# Side-chain replacements in a nanobody against the Obg OCT domain

The target was the OCT domain of the GTPase Obg from Clostridioides difficile.

Target sequence: YRPELDIGTEEELSIDIEDGVYVVTGKALRRIMYSVNFDDMESLQYFQKAMESQGVFDRLREMGIEDGDVVKIYELEFEFYN

Starting nanobody, numbered sequentially along the chain: EVQLVESGGGVVQPGGSLRLSCAASGFTFRNADMAWYRQAAGIERELIASILGGRLRLYVDSVKGRFTISRDNSENTMYLQMNSLRAEDTGLYYCARDRDDDSGKFYWGQGTLVTVSS

Predicted structure:
């Protein structure tokens, strides 16, 4: 069995607004999140690239996010800027 | 040649504020991944704040709400505004930039000393 042959697109990226914070969840992002270390810039860089590849930033912009708004992805919190 | 020059360190009382600057040259500053690290005596350097791709600003829990990282692309300068300083913030503060060559190595400045004491 080769998982890369699965034809299903993993589509669990979800963004909700809770108390003014954009809350992002997604199966692919959660798997990557287990490898993120807040004390390690290279891990944070990797996670940022994963968010971009999953279309997180494009979706946030479609929802009207503005500079300085807070985004929360599981344990990670950051300030968004265009 | 890449150069990073920190400034703005000094002696300050607890509860005080300082603004650190990191003047950068020798690379395309816009969208560069950069960070502030600090080193207290007897401790390894620790990441405290970062700007990733000019889009994300992240802070460790110990400085959230007190420190603000920012960038001025027209001046090729990154800043760290430090408010409500505490004794445990004492240390040598470095700015850092990823080499972008997959080496896992960073360019570092020489550091600027921050001393918080009464």
């Amino acid at each position: 069995y080769r998982p890369e042959l699965d034809i299903g697109t993993e589509e669990e990226l979800s963004i909700d607004i809770e108390d003014g914070v954009y809350v992002v969840t997604g199966k692919a992002l959660r798997r990557i999140m287990y490898s993120v270390n807040f004390d390690d810039m290279e891990s944070l860089q990797y996670f940022q690239k994963a968010m971009e590849s999953q279309g997180v930033f494009d979706r946030l912009r479609e929802m009207g996010i503005e500079d300085g708004d807070v985004v929360k992805i599981y344990e990670l919190e950051f300030e968004f800027y265009n | 040649e890449v150069q990073l020059v920190e400034s703005g360190g000094g002696v300050v009382q607890p509860g005080g504020s300082l603004r650190l600057s990191c003047a950068a040259s020798g690379f395309t500053f816009r969208n560069a991944d950069m960070a502030w690290y600090r080193q207290a005596a007897g401790i390894e350097r620790e990441l405290i704040a970062s700007i990733l791709g000019g889009r994300l600003r992240l802070y460790v829990d110990s400085v959230k709400g007190r420190f603000t990282i920012s960038r001025d692309n027209s001046e090729n300068t990154m800043y760290l505004q430090m408010n409500s300083l505490r004794a445990e913030d004492t240390g040598l503060y470095y700015c850092a930039r990823d080499r972008d060559d997959d080496s896992g190595k960073f360019y570092w400045g020489q550091g600027t000393l921050v001393t918080v004491s009464s």

All structures and binding effects here were computed rather than measured, and experiments might show otherwise.

## G54Y

The binder was first modified through G54Y, and its predicted affinity held steady. This CDR2 glycine had only grazed target Y81 and N82. The mutant could not be placed reliably on the target, so what the added ring did was unknown. The starting design remained the running best.

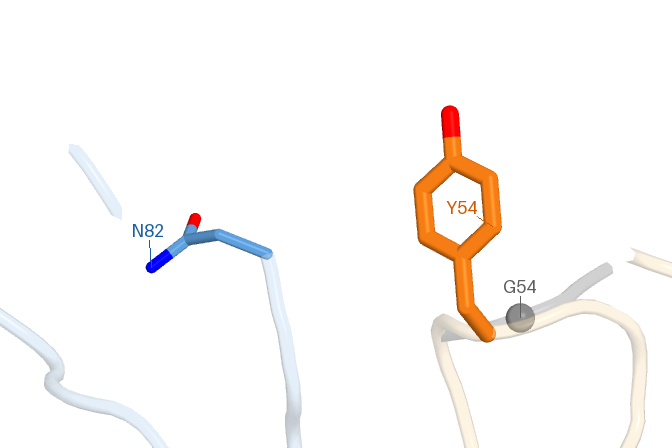
G54Y near target N82, with the old residue in gray, the new side chain in orange and the target in blue. Dashes in these pictures mark polar contacts in a single prediction; a bond that most other predictions lack is treated as absent in the text.

## L56A

Introduced into the running best, L56A produced a loss in predicted binding and was dropped. The CDR2 leucine had rested against target Q48, F57 and F78. The mutant's pose was uncertain, but a lone methyl group was probably too short to cover those phenylalanines.

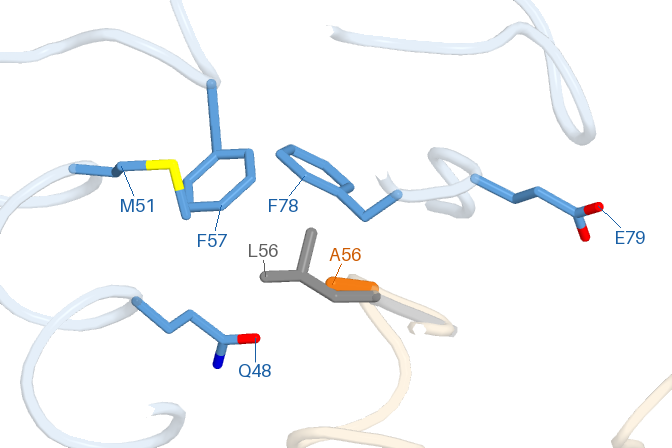
L56A with target Q48, M51, F57, F78 and E79.

## R57N

As a result of R57N, modelled affinity was lost, so arginine stayed. This CDR2 residue had formed a backbone hydrogen bond with target E79 and lain against target Y81. Asparagine has the same backbone groups, which suggested that losing the long side chain was the problem, though no dependable pose confirmed it.

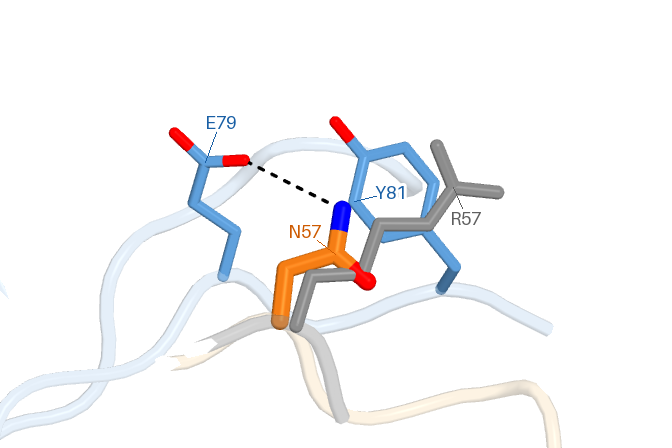
R57N with target E79 and Y81.

## D33Y, L56Y and L58M

With D33Y, L56Y and L58M made together, predicted affinity fell, and none was kept. In CDR1, D33 had hydrogen-bonded to target Q45. In CDR2, L56 had touched target Q48, F57 and F78, and L58 had touched target L76 and F78. The new rings may have crowded the interface, but the pose was unreliable and no single replacement could be blamed.

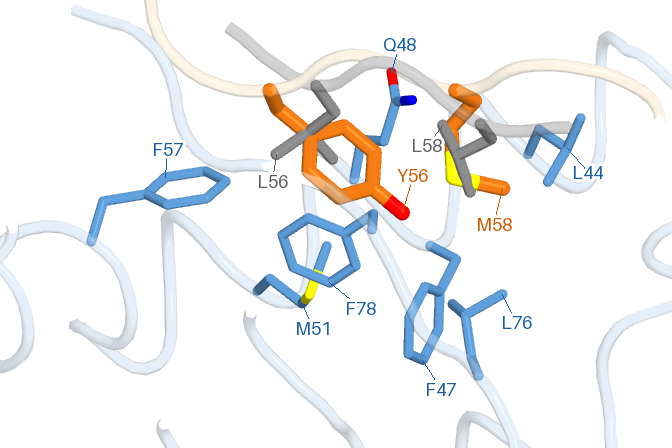
L56Y and L58M amid target residues including F47, F57, L76 and F78.

## A35W, R57N and Y59N

Introducing A35W, R57N and Y59N weakened computed binding, and the running best stood. A35 in CDR1 had contacted target M41, while Y59 in CDR2 had only brushed target E79, the backbone partner of binder R57. No trustworthy pose emerged. R57N had already been unfavorable alone, so the result said little about its companions.

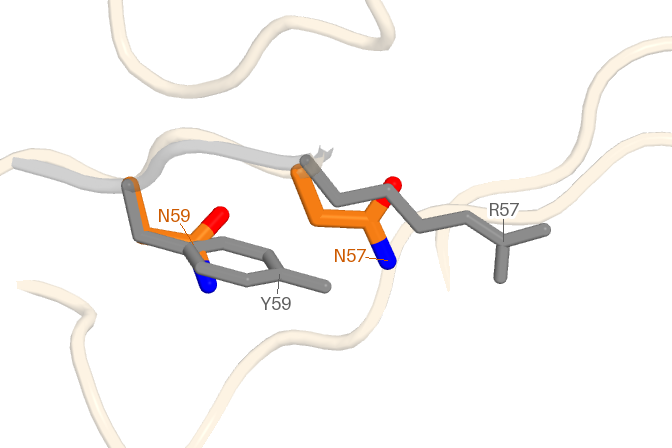
R57N and Y59N, with the old binder laid onto the new pose.

## D33Y

As a result of D33Y alone, predicted affinity declined, and aspartate was retained. It had sat against target Q45 and hydrogen-bonded to it. Tyrosine's contacts could not be established, but its ring may have been too bulky there. This replacement could therefore have contributed to the earlier loss alongside L56Y and L58M.

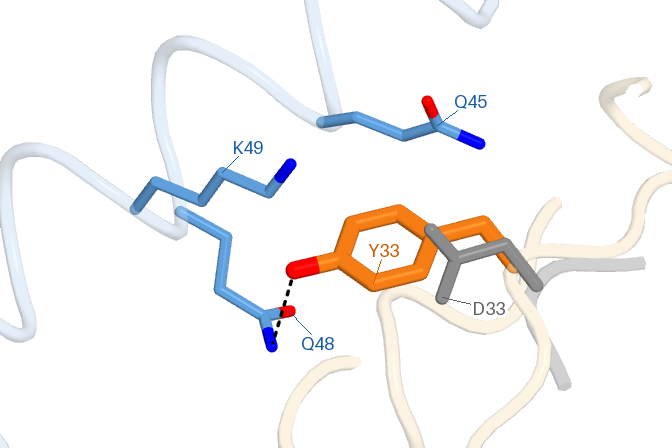
D33Y with target Q45, Q48 and K49.

## R55T

The binder was next modified through R55T, and its predicted affinity rose slightly. The CDR2 arginine had formed a salt bridge with target E52 but also sat near the positive charge of target R61. Threonine gave up the attraction and the repulsion while keeping contact with target F57 and F80 and the backbone hydrogen bond to target Y81. A compact, neutral residue apparently suited this spot a little better, and the mutant became the running best.

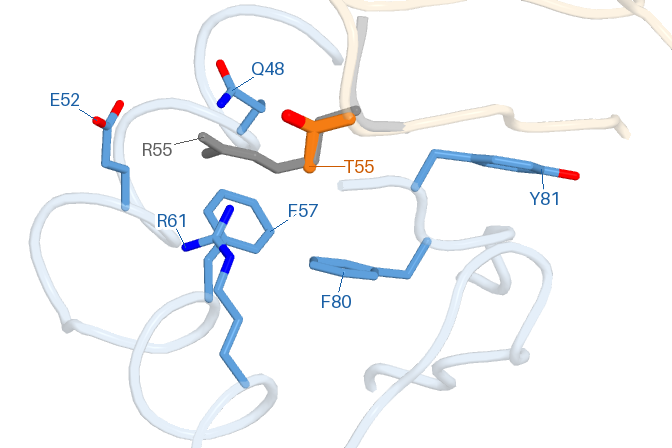
R55T with target residues including E52, F57, R61, F80 and Y81.

## A35T, L56T and R57W

Introduced into the new running best, A35T, L56T and R57W produced a large loss in predicted binding and were discarded. A35 had been only marginally in contact with target M41, whereas L56 had leaned on target Q48, F57 and F78, and R57 had engaged target E79 and Y81. Disturbing these CDR2 neighbors together was a plausible cause, although the mutant's placement was too uncertain to tell.

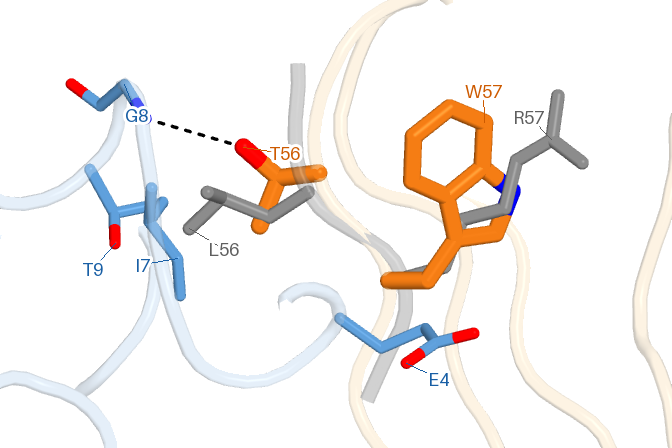
L56T and R57W, with the old binder laid onto the new pose and target E4, I7, G8 and T9 drawn.

## L56I, D98L and F106L

As a result of L56I, D98L and F106L, a great deal of predicted affinity was gained, and this mutant became the running best. I56 kept the contacts with target Q48, F57 and F78 and also reached target F47. In CDR3, L98 exchanged the aspartate's hydrogen bond to target Q45 for packing against target M41 and Q45, while L106 touched M41 as phenylalanine had. Binder L52 lost contact with target Q45.

A closer fit among the aromatic rings and more nonpolar cover for the methionine were both reasonable explanations, as was no longer having to strip water from a charged aspartate. No mutant separated the replacements, so the credit belonged to the set.

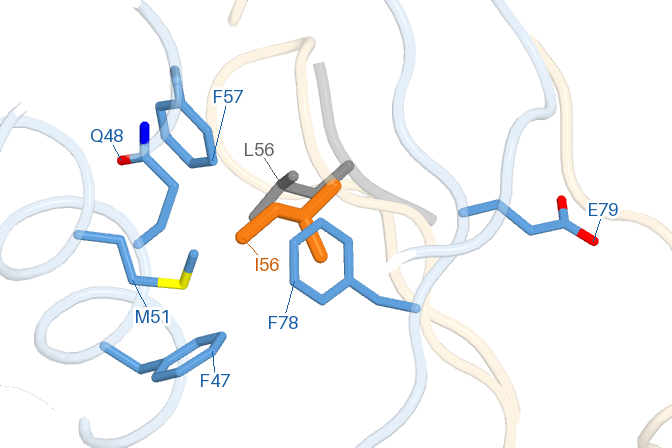
L56I with target residues including F47, Q48, F57 and F78.

## D33L

When the binder was modified through D33L, its computed affinity held steady, and D33 stayed. Leucine lost the hydrogen bond to target Q45 but lay against that residue instead, and binder L98 gained contact with target E42. The hydrogen bond thus seemed replaceable, consistent with tyrosine's trouble having been its bulk.

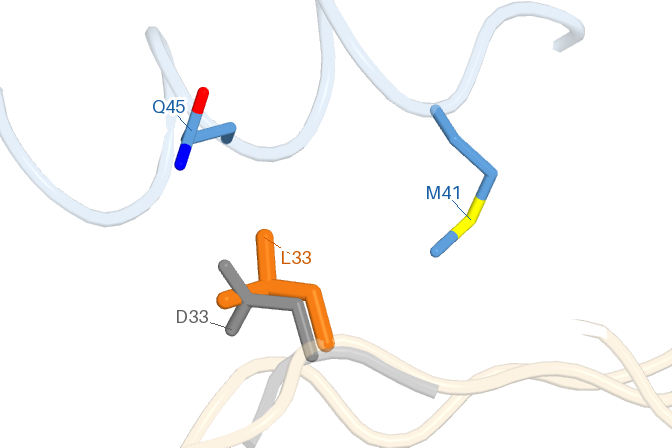
D33L with target M41 and Q45.

## D33T, M34I and G53Q

Added to the running best, D33T, M34I and G53Q lowered predicted binding and were not kept. In CDR1, T33 still hydrogen-bonded to target Q45, and residue 34 still scarcely reached target M41. In CDR2, Q53 met target Q45, Q48 and K49, where glycine had only skimmed Q48. Binder K64 gained a salt bridge with target E77, but binder I56 lost target F47. The mostly richer contacts did not explain the decline; the loop may have needed glycine's backbone freedom.

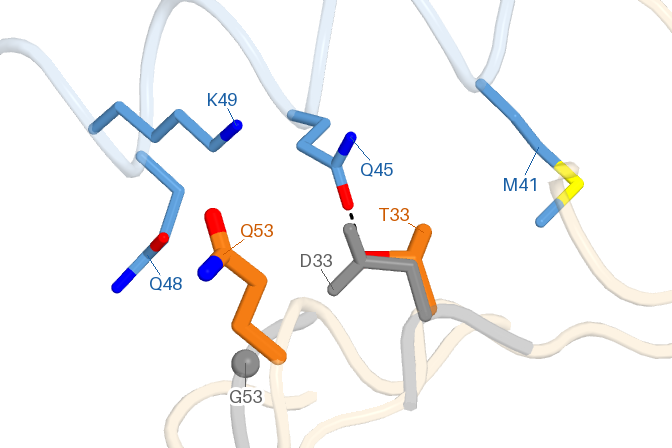
D33T and G53Q with target M41, Q45, Q48 and K49.

## L58Y

As a result of L58Y, modelled affinity was neither gained nor lost, so leucine remained. Tyrosine kept contact with target L44 and L76 but not F78. Binder L47, S50 and K64 picked up target D40, M41 and E77, respectively, while binder L52 lost target Q48 and binder I56 lost target F47. The ring seemed to redistribute contacts without net benefit.

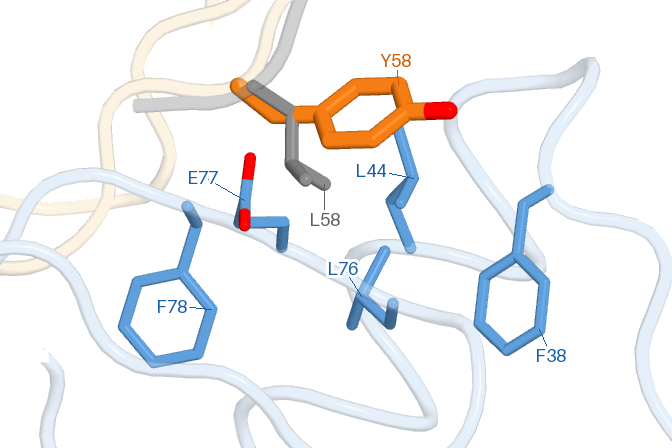
L58Y with target F38, L44, L76, E77 and F78.

## T55W

With the binder modified through T55W, predicted affinity fell, and threonine was retained. Tryptophan preserved the contact with target F57 and the backbone bond to target Y81, but leaned on Y81 in place of F80. Nearby, binder I56 lost target F47, and binder L58 lost target L44 and F78. Accommodating the large ring probably loosened the neighboring CDR2 packing.

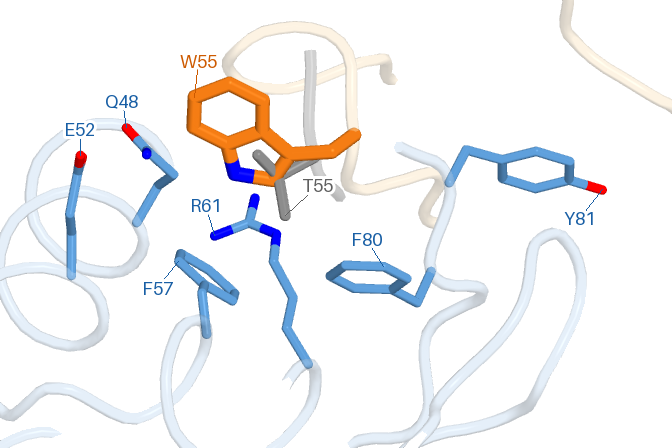
T55W with target residues including F57, F80 and Y81.

## I56N

Introduced into the running best, I56N produced a loss in computed binding and was set aside. Asparagine hydrogen-bonded to target Q48 and still touched target F57 and F78, but no longer F47. Despite some gains elsewhere, binder T55 lost target F57 and binder L58 lost target L44. The new hydrogen bond apparently could not repay the cost of placing a polar amide among aromatic rings.

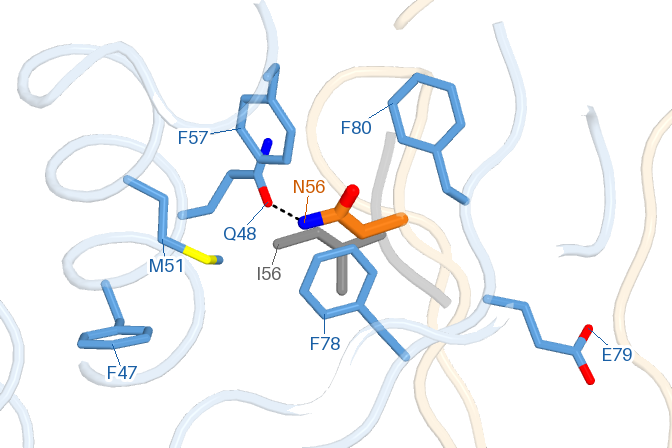
I56N with target residues including F47, Q48, F57 and F78.

## G53Q, I56N and L58F

As a result of G53Q, I56N and L58F, predicted affinity was lost, and the running best was unchanged. Q53 and N56 hydrogen-bonded to target Q48, which F58 also reached, and N56 bonded to the backbone of target Y81. However, residue 56 lost target F47 and F57, and binder T55 lost target F57, F80 and its own backbone bond to Y81. I56N might have sufficed for the decline, given its effect alone.

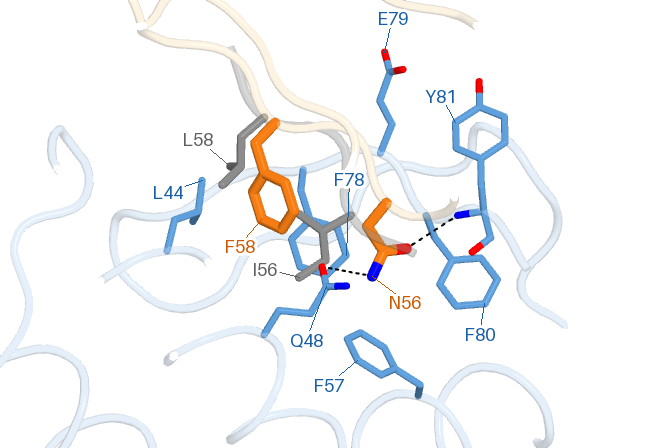
I56N and L58F with target residues including L44, Q48, F78 and Y81.

## D102G

The binder was modified through D102G, and its predicted affinity rose, making this mutant the running best. Whether aspartate or glycine, this CDR3 residue hardly touched target E42, so its direct contacts did not explain the gain. Binder L98 did come to rest against E42. Removing a negative charge near that glutamate, or making the loop more flexible, may have let CDR3 settle closer.

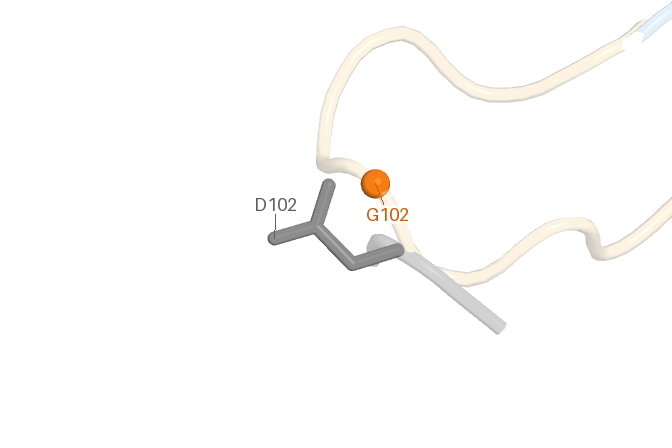
D102G, with no target residue close enough to be drawn.

## L52V, T55A and R57Y

Introduced together into CDR2, L52V, T55A and R57Y produced no net change in predicted binding and were not carried forward. V52 kept contact with target L44 and Q48, A55 kept target F57 but lost F80, and Y57 lay along target E79 and Y81. In CDR3, L98 lost target E42, R99 lost its backbone bond to target Q45, and D100 lost a salt bridge with target K49. The backbone bonds to target E79 and Y81 survived, which perhaps helped the interface tolerate these changes.

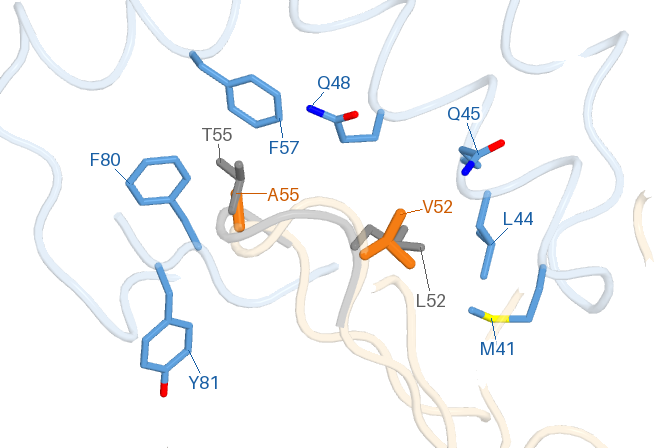
T55A and L52V with target residues including L44, Q48, F57, F80 and Y81.

## L58F

As a result of L58F, computed affinity was neither gained nor lost, and leucine stayed. Phenylalanine kept target L76 and traded target F78 for F38 and L44. Binder S50 gained contact with target M41 as binder Y37 lost it. Like tyrosine, it appeared to offer a different but roughly equivalent way to cover this nonpolar surface.

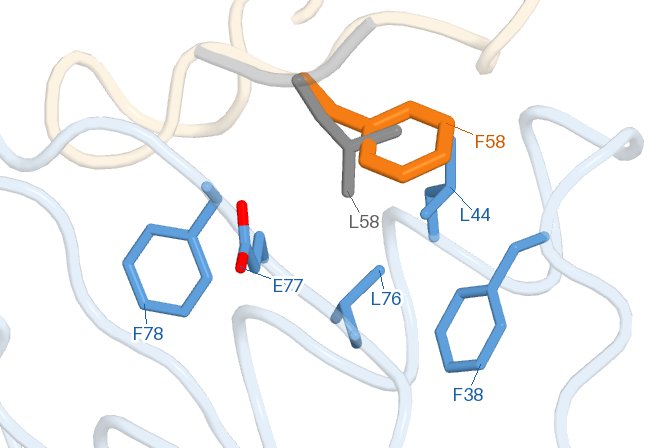
L58F with target F38, L44, L76, E77 and F78.

## The overall best design

The best design carried R55T, L56I, D98L, D102G and F106L. It was predicted to bind far better than the starting nanobody, and its interface was modelled with confidence.

Final sequence: EVQLVESGGGVVQPGGSLRLSCAASGFTFRNADMAWYRQAAGIERELIASILGGTIRLYVDSVKGRFTISRDNSENTMYLQMNSLRAEDTGLYYCARLRDDGSGKLYWGQGTLVTVSS

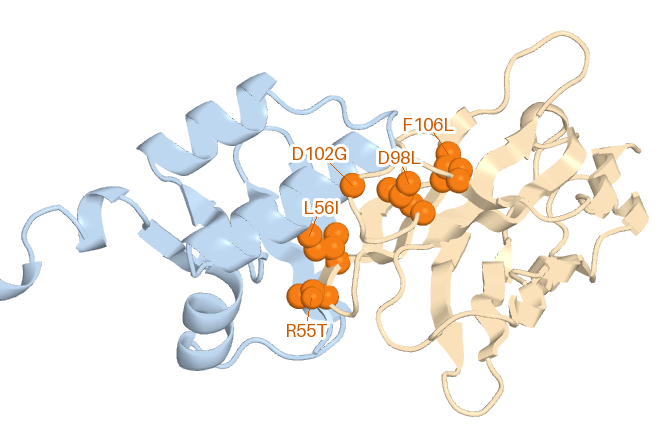
The whole final complex, with the target in pale blue, the binder in pale orange and the side chains that differ from the start as orange spheres.

## What the predictions favored against this target

The predictions favored a CDR2 that paired its backbone with a target strand, joining binder residues 55 and 57 to target Y81 and E79. Position 55 suited a small, neutral side chain such as threonine. Position 56 called for a branched hydrophobic one, isoleucine in the best design, among target F47, F57 and F78. Position 57 suited a side chain long enough to lie against target Y81, while position 58 accepted leucine or an aromatic ring beside target L76.

On the target's helix, the favored design surrounded M41 with binder A35, Y37, L47, L98 and L106, and set binder L52 against target L44 and Q48. Polar links ran from binder D33 and the R99 backbone to target Q45, and from binder D100 to target K49, although each was absent in some mutant of similar predicted affinity. Glycine was preferred to aspartate at binder position 102, near target E42.

The binder replacements to avoid, each lowering predicted affinity by itself, were tyrosine at 33, tryptophan at 55, alanine or asparagine at 56, and asparagine at 57. Above all, the predictions favored snug nonpolar packing around the paired backbone over extra hydrogen bonds gained at its expense.